# Side-chain preferences of a minibinder against archaeal ribosomal protein uL6

The target is uL6, a protein of the large ribosomal subunit, here from an archaeon. The site is a loop bearing aromatic residues and a proline, together with the neighbouring strands and loops. A helical minibinder of 94 residues meets it with three helices.

Target sequence: MKKKIEKKIEVPDNVEVNIDGSKVKVKGPLGELERSFKLKENIYLKKENNKDVIIGCEKATKKEKKLINTTAAHIKNMIKGVVEGFEYKLQVCFSHFPISVEFDKEKGLLLIKNFLGENKERVAKILPDVDVEIKNDIVIVKGIDKEKVGQSAANIENATRIKAKDRRVYQDGIWIIEKAGKKV

Starting binder sequence: GKISLEKLQEMMELAQIFYKAFKEEPPSKEEDELMKKLIKALKKAWFKFYPDLYQKYLNELADKELPPIKNRKERRKLFKKLKKYLKELEKANQ

Here is the predicted structure of the unmutated complex.
Amino acid sequence: MKKKIEKKIEVPDNVEVNIDGSKVKVKGPLGELERSFKLKENIYLKKENNKDVIIGCEKATKKEKKLINTTAAHIKNMIKGVVEGFEYKLQVCFSHFPISVEFDKEKGLLLIKNFLGENKERVAKILPDVDVEIKNDIVIVKGIDKEKVGQSAANIENATRIKAKDRRVYQDGIWIIEKAGKKV
Amino acid sequence: GKISLEKLQEMMELAQIFYKAFKEEPPSKEEDELMKKLIKALKKAWFKFYPDLYQKYLNELADKELPPIKNRKERRKLFKKLKKYLKELEKANQ
């Protein structure tokens, strides 16, 4: 049996949300985000009382419910991102000699040098509008877009992957230790 | 006793030269233990005496072209020299 499903997303006073069809713009203290959602024609996305966001469907199936829940989660993350941002912390680990880590902001690349004594640097792509701070052995990846921050952090972790069968295998690498303020 | 910046730089350079030799021949148990203790002591000394310069120097050192160890005789000599440096660092870190 199809049922009406409707979700309300509360918008803080310091955040402005603009909806143009399936395009959502979110503006807050830390910046602004914009995203277009692929919604079915029977799913409405609108503002309530010029403030809160309503997403729903009059006669929803499992497909509409899933899409509503996913879209609502993305909008909530956009709001959280422009208010407080998202931050990942990664730990630089080495067995014998320190790894050199340098952020090339112009190229959007994290350069990882002297990894396992290799002459060629390893490179991790840092997505646009994501910032990187390096404090001692901690790499801090932050930005207002949760997905870009998470992907950038994953790129760093993947850049230091080593073969499992290397007889000189060490615990060298750069590993995620905090995801959006939660220790892992 | 404060260790000069030039001395710490020398110690780090020689430690990196020694470390790069591990690619040609893996470290012995003694070499492995020395390097772990040495780098821990070096990092502690850098942060104690020159905290603002450590990361910048580490980046510069990573780009520096350093002469490789030629043979096992040089590797043994460098091992002994680095053991002496470890003792100096432990004293300076007290």
């Amino acid at each position: 049996m199809k049922k009406k499903i409707e979700k309300k997303i509360e918008v803080p006073d310091n955040v402005e949300v603009n909806i143009d069809g399936s395009k959502v713009k979110v503006k807050g203290p830390l910046g602004e985000l914009e995203r277009s959602f692929k919604l079915k024609e029977n799913i409405y996305l609108k503002k309530e009382n010029n403030k809160d966001v309503i997403i729903g469907c009059e006669k929803a199936t499992k497909k509409e419910k899933k899409l509503i829940n996913t879209t609502a989660a993305h909008i909530k993350n956009m709001i959280k991102g422009v208010v407080e941002g998202f931050e990942y912390k990664l730990q630089v680990c080495f067995s014998h000699f320190p790894i050199s880590v340098e952020f090339d902001k112009e190229k959007g690349l994290l350069l990882i040098k002297n990894f396992l004594g290799e002459n060629k640097e390893r490179v991790a792509k840092i997505l646009p509008d994501v910032d990187v701070e390096i404090k001692n052995d901690i790499v801090i990846v932050k930005g207002i877009d949760k997905e870009k921050v998470g992907q950038s952090a994953a790129n760093i972790e993947n850049a230091t992957r080593i073969k499992a069968k290397d007889r000189r295998v060490y615990q060298d690498g750069i590993w995620i230790i905090e995801k959006a303020g939660k220790k892992v | 006793g404060k260790i000069s910046l030039e001395k710490l730089q020398e110690m780090m350079e020689l430690a990196q030269i020694f470390y790069k030799a591990f690619k040609e021949e893996p470290p012995s148990k003694e070499e492995d233990e020395l390097m772990k203790k040495l780098i821990k002591a070096l990092k502690k000394a850098w942060f104690k005496f020159y905290p603002d310069l450590y990361q910048k120097y580490l980046n510069e050192l990573a780009d520096k072209e350093l002469p490789p160890i030629k043979n096992r005789k040089e590797r043994r000599k460098l091992f002994k020299k680095l053991k002496k440096y470890l003792k100096e660092l432990e004293k300076a870190n007290q």

All structures and binding outcomes described here come from computation, and none has been measured. Each variant is compared with the baseline, the best design up to that point. Mutations are always in the binder, and every residue discussed with a number of 92 or above belongs to the target.

In the starting model, the binder's first helix lies against Phe97 and the loop containing Leu116 and Gly117. The second runs past His96 and Phe94 towards Asn136 and Asp137, while the third covers Pro98, Ser100 and Lys113.

## The Asn136 edge and the outer surface

Phe47His is predicted to bind worse than the starting design. Phe47, on the second helix, rests against the target's Asn136. Histidine keeps a flat ring but is smaller and more polar. The variant cannot be placed on the target with confidence, so no new contacts are available to explain the result, and the baseline stays.

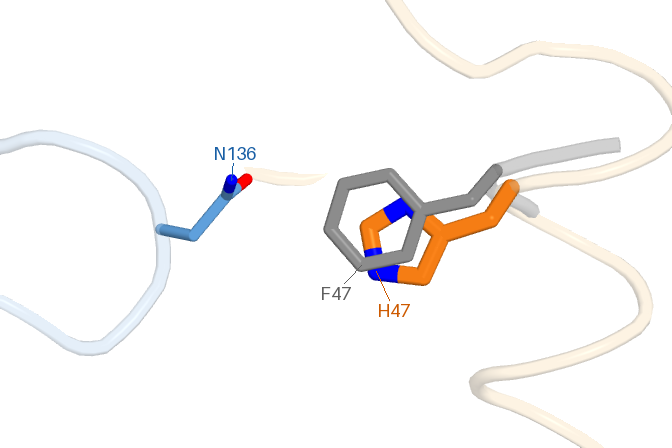
Phe47His beside the target's Asn136, with the old side chain in gray, the new one in orange and target residues in blue. Here and below, any dashes link polar atoms that lie close in one sampled model; some don't hold up in repeat predictions, and the text doesn't count them.

Gly1Met leaves predicted binding about the same and is not kept. Neither glycine nor methionine makes a lasting contact with the target from the binder's N-terminus, so the added hydrophobic side chain presumably has nothing to bury itself against.

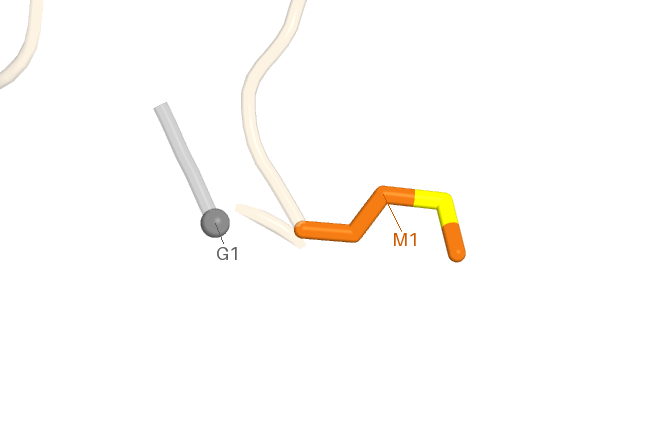
Gly1Met, with no target residue close enough to be drawn.

Glu24Lys is also predicted to bind about as well as the baseline, which is retained. The mutation reverses a charge on the first helix, but neither side chain engages the target consistently. Charge at this position appears to matter little to the interface.

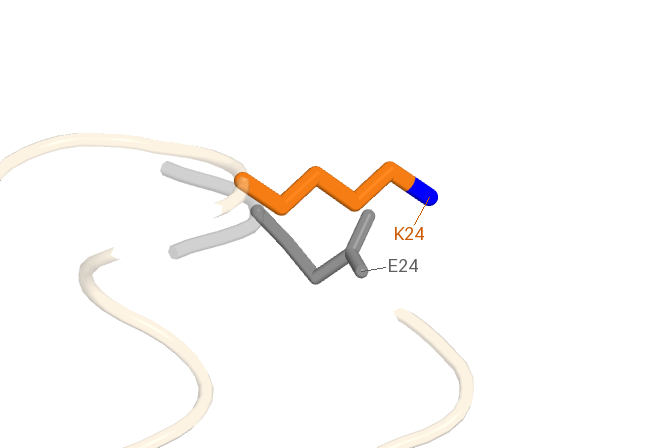
Glu24Lys, with no target residue near enough to appear.

## Around His96 and Pro98

With Leu58Met, the design is predicted to bind worse, and the mutation is dropped. Leu58 sits on the third helix against the target's Pro98 and Ser100, whereas the methionine variant has no reliable modelled position. Both side chains are hydrophobic, which suggests that the branched shape of leucine matters as well as its nonpolar character.

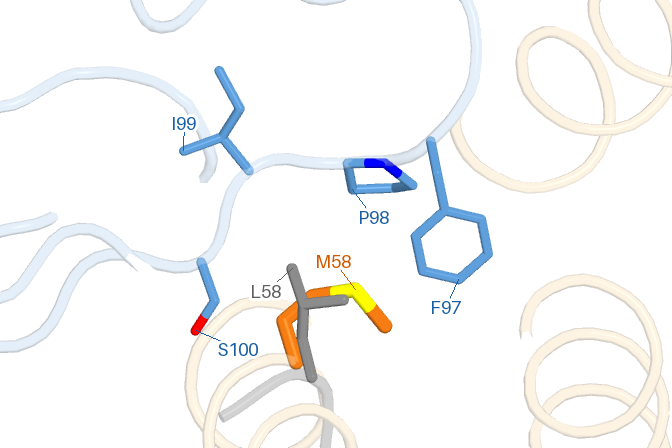
Leu58Met near the target's Phe97, Pro98, Ile99 and Ser100.

Phe22Met is predicted to bind better and becomes the baseline. Both side chains reach from the first helix to the target's His96, so the clearer changes lie elsewhere. In the binder, Met12 gains contact with Pro98, Ile39 gains contact with His96, and Lys23 forms a hydrogen bond to the backbone of Leu116. Tyr19 leaves Leu116, Lys20 loses its hydrogen bond to Asn119, and Asp63 no longer sits near the like charge of Glu102. A flexible methionine in place of a rigid ring may let the helices settle differently around the loop.

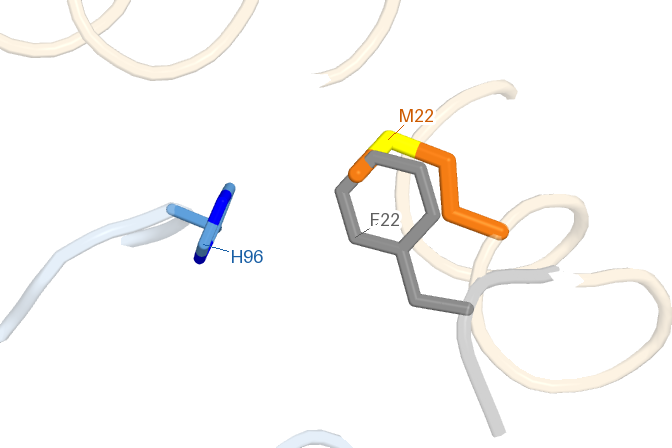
Phe22Met beside the target's His96.

Gln16Leu + Phe47Ser + Glu65Lys is predicted to bind far worse and is discarded. In the baseline, Gln16 lies against the target's Phe97, Phe47 touches Asn136 and Asp137, and Glu65 occupies a binder loop with no persistent target contact. The variant yields no trustworthy arrangement of the complex. Altering two separate contact points is a plausible cause, but the loss cannot be assigned to any one mutation.

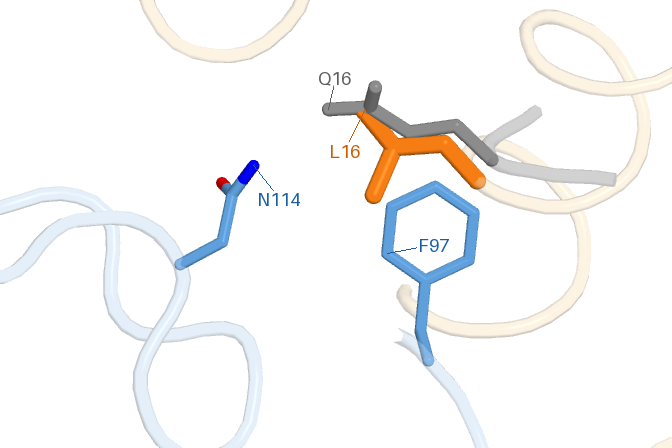
Gln16Leu, one of the variant's mutations, near the target's Phe97 and Asn114.

Met35Gln improves predicted binding and is carried forward. Met35, on the second helix, only grazes the target's His96. Glutamine lies against that residue and forms a hydrogen bond to its backbone, while the binder's Met22 loses its own contact with His96. The likely advantage is that glutamine has a similar reach to methionine but ends in an amide, which can pair with an exposed backbone group of the loop.

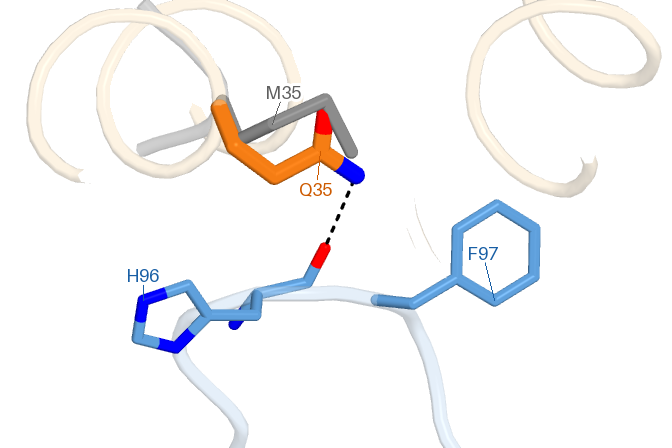
Met35Gln beside the target's His96 and Phe97.

For Leu53Glu + Asp63Asn + Lys77Glu, predicted binding is essentially unchanged, and the baseline stands. Positions 53 and 77, on the third and fourth helices, have no regular target contact before or after. At position 63, a salt bridge to the target's Lys113 becomes a hydrogen bond, and the binder's Asn59 loses a hydrogen bond to the backbone of Val101. A neutral polar partner for Lys113 seems tolerable, although the mutations could mask one another.

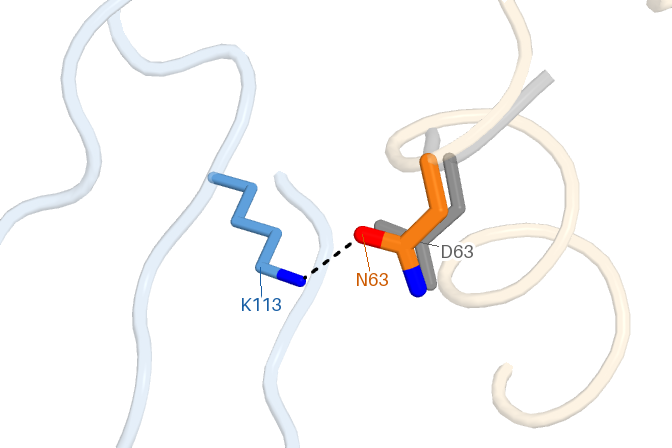
Asp63Asn, one of the variant's mutations, beside the target's Lys113.

Asp32Leu is predicted to bind worse and is not adopted. Asp32, on the second helix, both touches the target's His96 and forms a hydrogen bond with it. Leucine preserves the touch but cannot make the bond. Together with the result at position 35, this suggests that His96 is better served by polar partners on this helix than by hydrophobic cover alone.

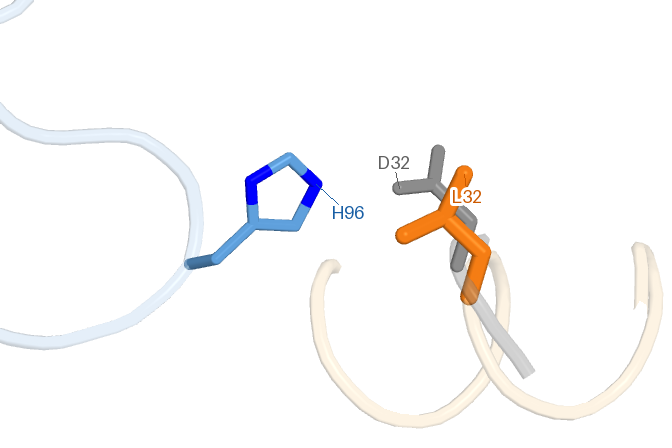
Asp32Leu beside the target's His96.

## The faces of Phe97 and Phe94

Tyr19Ala + Lys29Arg + Phe47His is predicted to bind better, and all three mutations enter the baseline. On the first helix, alanine keeps the tyrosine's contacts with the target's His96 and Phe97 but gives up those with Gly117, including a backbone hydrogen bond. Position 29 has no stable target contact as either lysine or arginine. His47 touches Asn136 and Asp137, as the phenylalanine does, and adds a hydrogen bond to Asp137.

The surrounding binder residues also adjust. Gln16 gains a hydrogen bond to Asn114, Lys23 comes against Phe97, and Ile39 reaches Ser95. Met12 and Ile39 both leave Phe97, and Asp32 keeps its hydrogen bond to His96 without lying against it. The small alanine may make room for the loop, and histidine is a reasonable partner for a carboxylate, but no single mutation can be credited. Since Phe47His alone is predicted to weaken the starting design, its effect may depend on the surrounding sequence, or the other mutations may outweigh it.

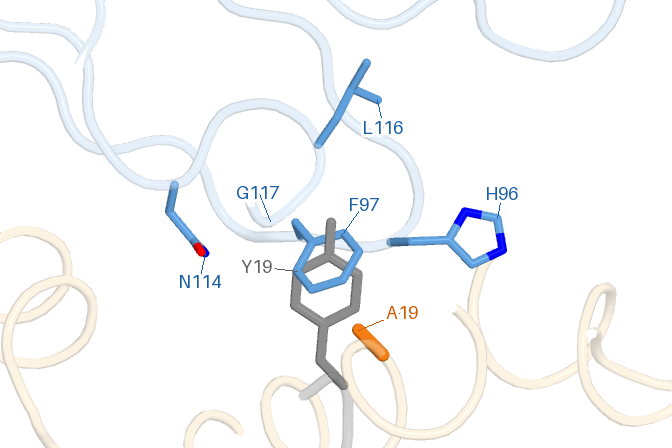
Tyr19Ala, one of the variant's mutations, near the target's His96, Phe97, Asn114, Leu116 and Gly117.

Ile39Trp is predicted to bind far worse, so isoleucine stays. From the second helix, Ile39 fits against the target's Phe94, Ser95, His96 and Pro98. Tryptophan keeps all of these except Ser95 and forms a hydrogen bond to the backbone of His96. However, the binder's Gln35 loses its bond to that backbone, Met12 leaves Pro98, and Gln16 leaves Phe97. The large ring probably displaces its neighbours from the loop, at a cost that new contacts elsewhere, including a salt bridge from Lys43 to Asp137, do not repay.

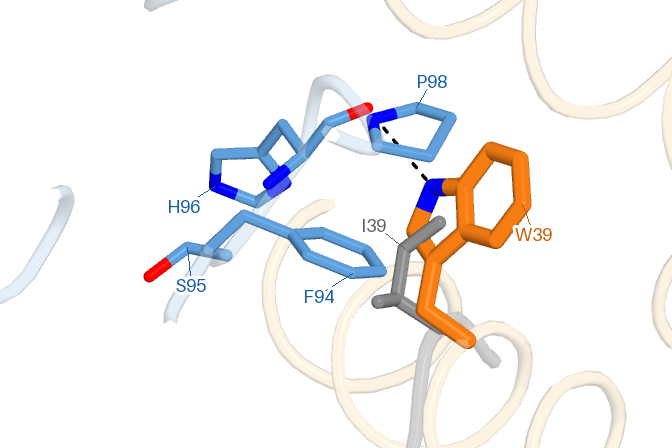
Ile39Trp among the target's Phe94, Ser95, His96 and Pro98.

Lys23Ile makes no appreciable difference to predicted binding and is not retained. Isoleucine keeps the first helix in contact with the target's Phe97 but lacks the lysine's hydrogen bond to the backbone of Leu116. The binder's Lys20 gains hydrogen bonds to Asn119 and the Gly117 backbone, while Gln16 loses contact with Phe97. These gains and losses may roughly cancel.

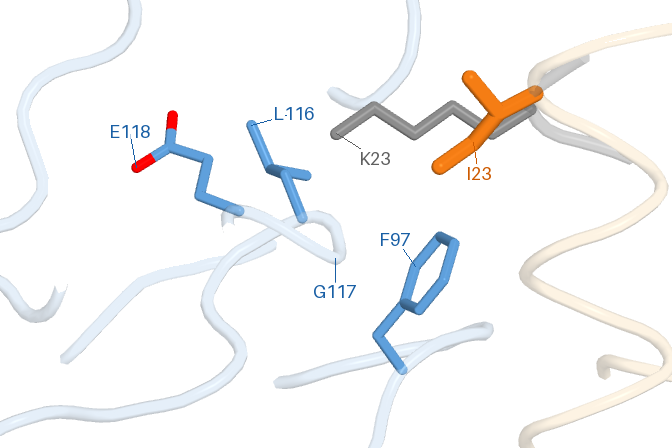
Lys23Ile near the target's Phe97, Leu116, Gly117 and Glu118.

The Gln16Glu variant is predicted to bind worse and is set aside. Gln16 lies against the target's Phe97 and forms a hydrogen bond with Asn114, and glutamate keeps only the hydrogen bond. The binder's Lys43 also trades its bond to the Phe94 backbone for a salt bridge with Asp137. The two side chains are almost the same shape, so a likely explanation is that a strongly hydrated carboxylate suits the aromatic ring less well than a neutral amide.

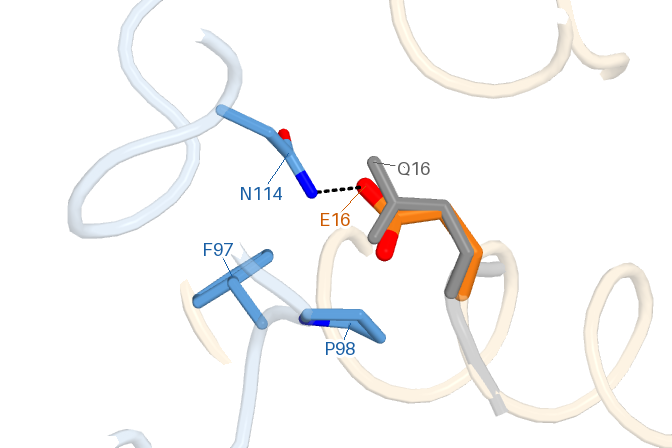
Gln16Glu near the target's Phe97, Pro98 and Asn114.

With Lys43Leu, the design is predicted to bind far worse, and lysine is kept. Lys43, on the second helix, lies along the target's Phe94 and forms a hydrogen bond to its backbone. Leucine supplies only the nonpolar contact. The binder's His47 and Tyr54 both lose hydrogen bonds to Asp137, and Gln16 leaves Phe97. Lysine's combination of a long aliphatic stem and a charged tip seems to support the polar network at this end of the site.

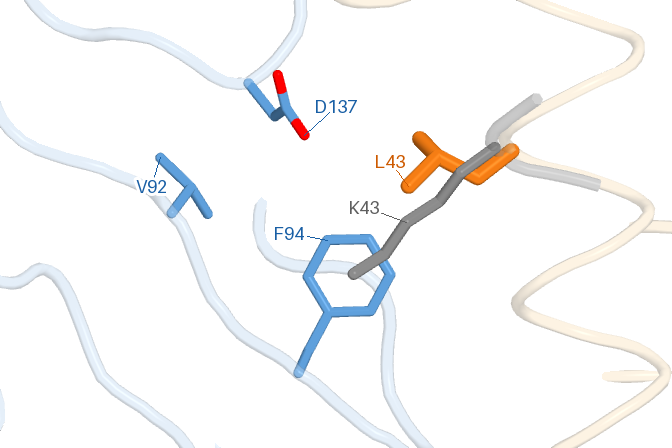
Lys43Leu near the target's Val92, Phe94 and Asp137.

Ile39Thr is likewise predicted to bind far worse, leaving the baseline in place. Threonine keeps contact with the target's Phe94 and Ser95 and adds a hydrogen bond to the Ser95 backbone, but it no longer reaches His96 or Pro98. Despite some new contacts elsewhere, the binder loses the hydrogen bonds from Gln35 to His96, Lys43 to Phe94 and His47 to Asp137. With both a larger and a smaller, more polar replacement faring poorly, position 39 appears to need a hydrophobic side chain of about isoleucine's size.

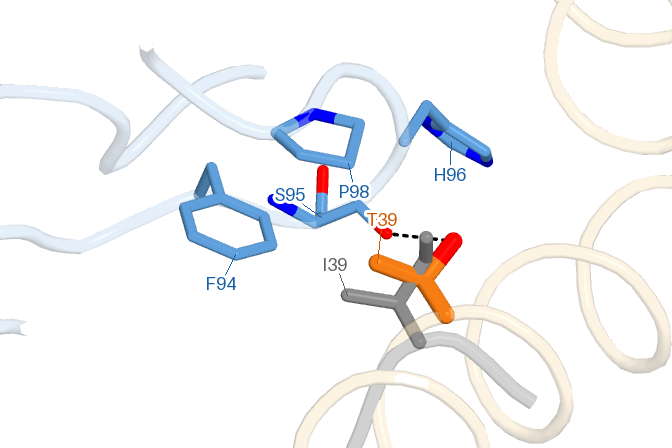
Ile39Thr among the target's Phe94, Ser95, His96 and Pro98.

## The strand around Ser100

Leu58Lys is predicted to bind far worse and is dropped. Lysine abandons the leucine's contacts with the target's Pro98 and Ser100, forming instead a hydrogen bond to the Ile99 backbone and a salt bridge with Asp137. The binder's Asn59 gains a bond to Ser100, but His47 loses its bond to Asp137, Lys43 loses its bond to Phe94, and Gln16 leaves Phe97. The new polar contacts apparently cannot replace a close nonpolar fit, and the lysine may compete with His47 for Asp137.

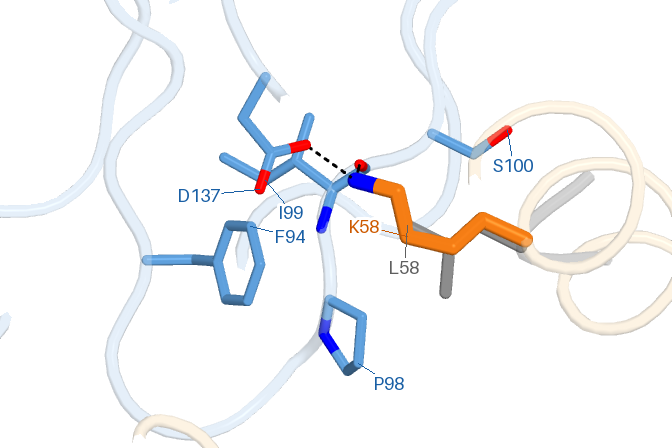
Leu58Lys near the target's Phe94, Pro98, Ile99, Ser100 and Asp137.

Asn59Lys is predicted to bind about as well as the baseline and is not taken up. On the third helix, Asn59 forms a hydrogen bond with the target's Lys113, whereas lysine lies against Glu102 and forms a salt bridge with it. The target offers both charges here, and exchanging one polar partner for the other seems to be an even trade.

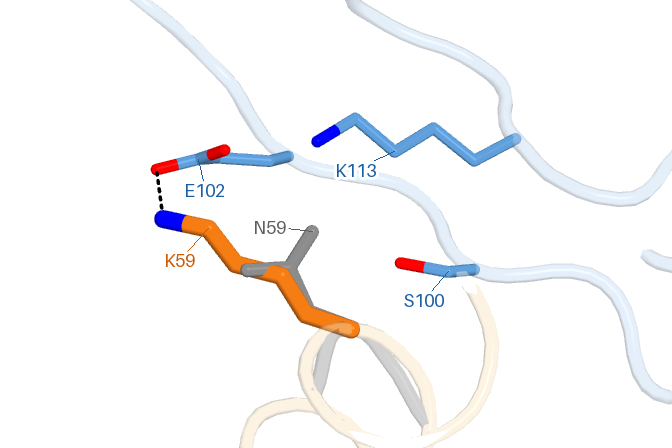
Asn59Lys near the target's Ser100, Glu102 and Lys113.

Leu58Ser is predicted to bind far worse, and the baseline is unchanged. Serine loses the leucine's close fit against the target's Pro98 and Ser100, although its backbone forms a hydrogen bond with Ser100. The binder's Asn59 also gains bonds to Ser100, and Lys43 switches from the Phe94 backbone to Asp137. Further away, Gln16 leaves Phe97 and Ala19 leaves His96. The results with methionine, lysine and serine all suggest that leucine's branched hydrocarbon helps seat the binder on the loop.

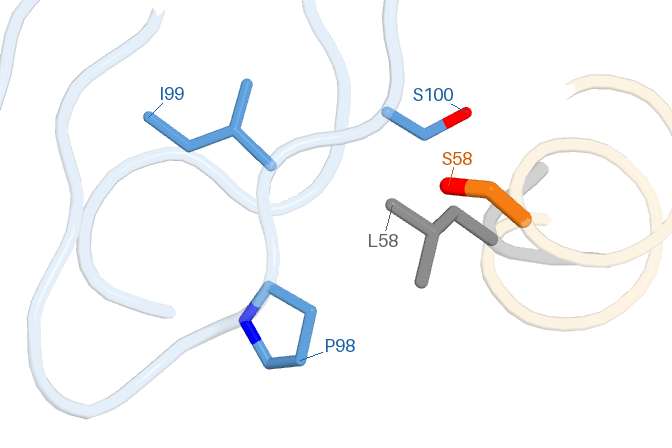
Leu58Ser near the target's Pro98, Ile99 and Ser100.

## The interface as a whole

The best design carries Tyr19Ala + Phe22Met + Lys29Arg + Met35Gln + Phe47His. It is predicted to bind far better than the starting design, and its interface is modelled with confidence.

Final binder sequence: GKISLEKLQEMMELAQIFAKAMKEEPPSREEDELQKKLIKALKKAWHKFYPDLYQKYLNELADKELPPIKNRKERRKLFKKLKKYLKELEKANQ

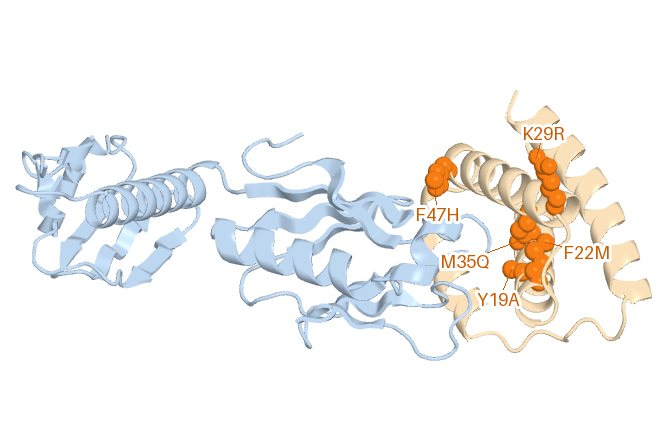
The final complex, with the target in pale blue, the binder in pale orange and the side chains that differ from the start as orange spheres.

The predictions favor a binder that closely encloses the target loop from Phe94 to Pro98. Its most sensitive positions are Ile39 and Leu58, which favor medium-sized, branched hydrophobic side chains, and Lys43, which offers Phe94 both an aliphatic stem and a hydrogen-bond donor. Around them, the preference is for polar groups with specific partners: Asp32 for His96, Gln35 for the His96 backbone, and a neutral Gln16 for Phe97 and Asn114. Methionine is favored over phenylalanine at position 22. Ala19 and His47, the latter sharing Asp137 with the binder's Tyr54, are supported only as part of a combination that includes Arg29.

Positions 23, 59 and 63 tolerate the alternatives tried, and changes at positions 1 and 24, away from the target, bring no predicted gain. The predictions disfavor a bulky ring or a small polar residue at 39, any of the tested replacements for Leu58, a negative charge at 16, and leucine in place of the hydrogen-bonding residues at 32 and 43. Above all, they argue against gaining a hydrogen bond or salt bridge at the expense of the close fit around the loop.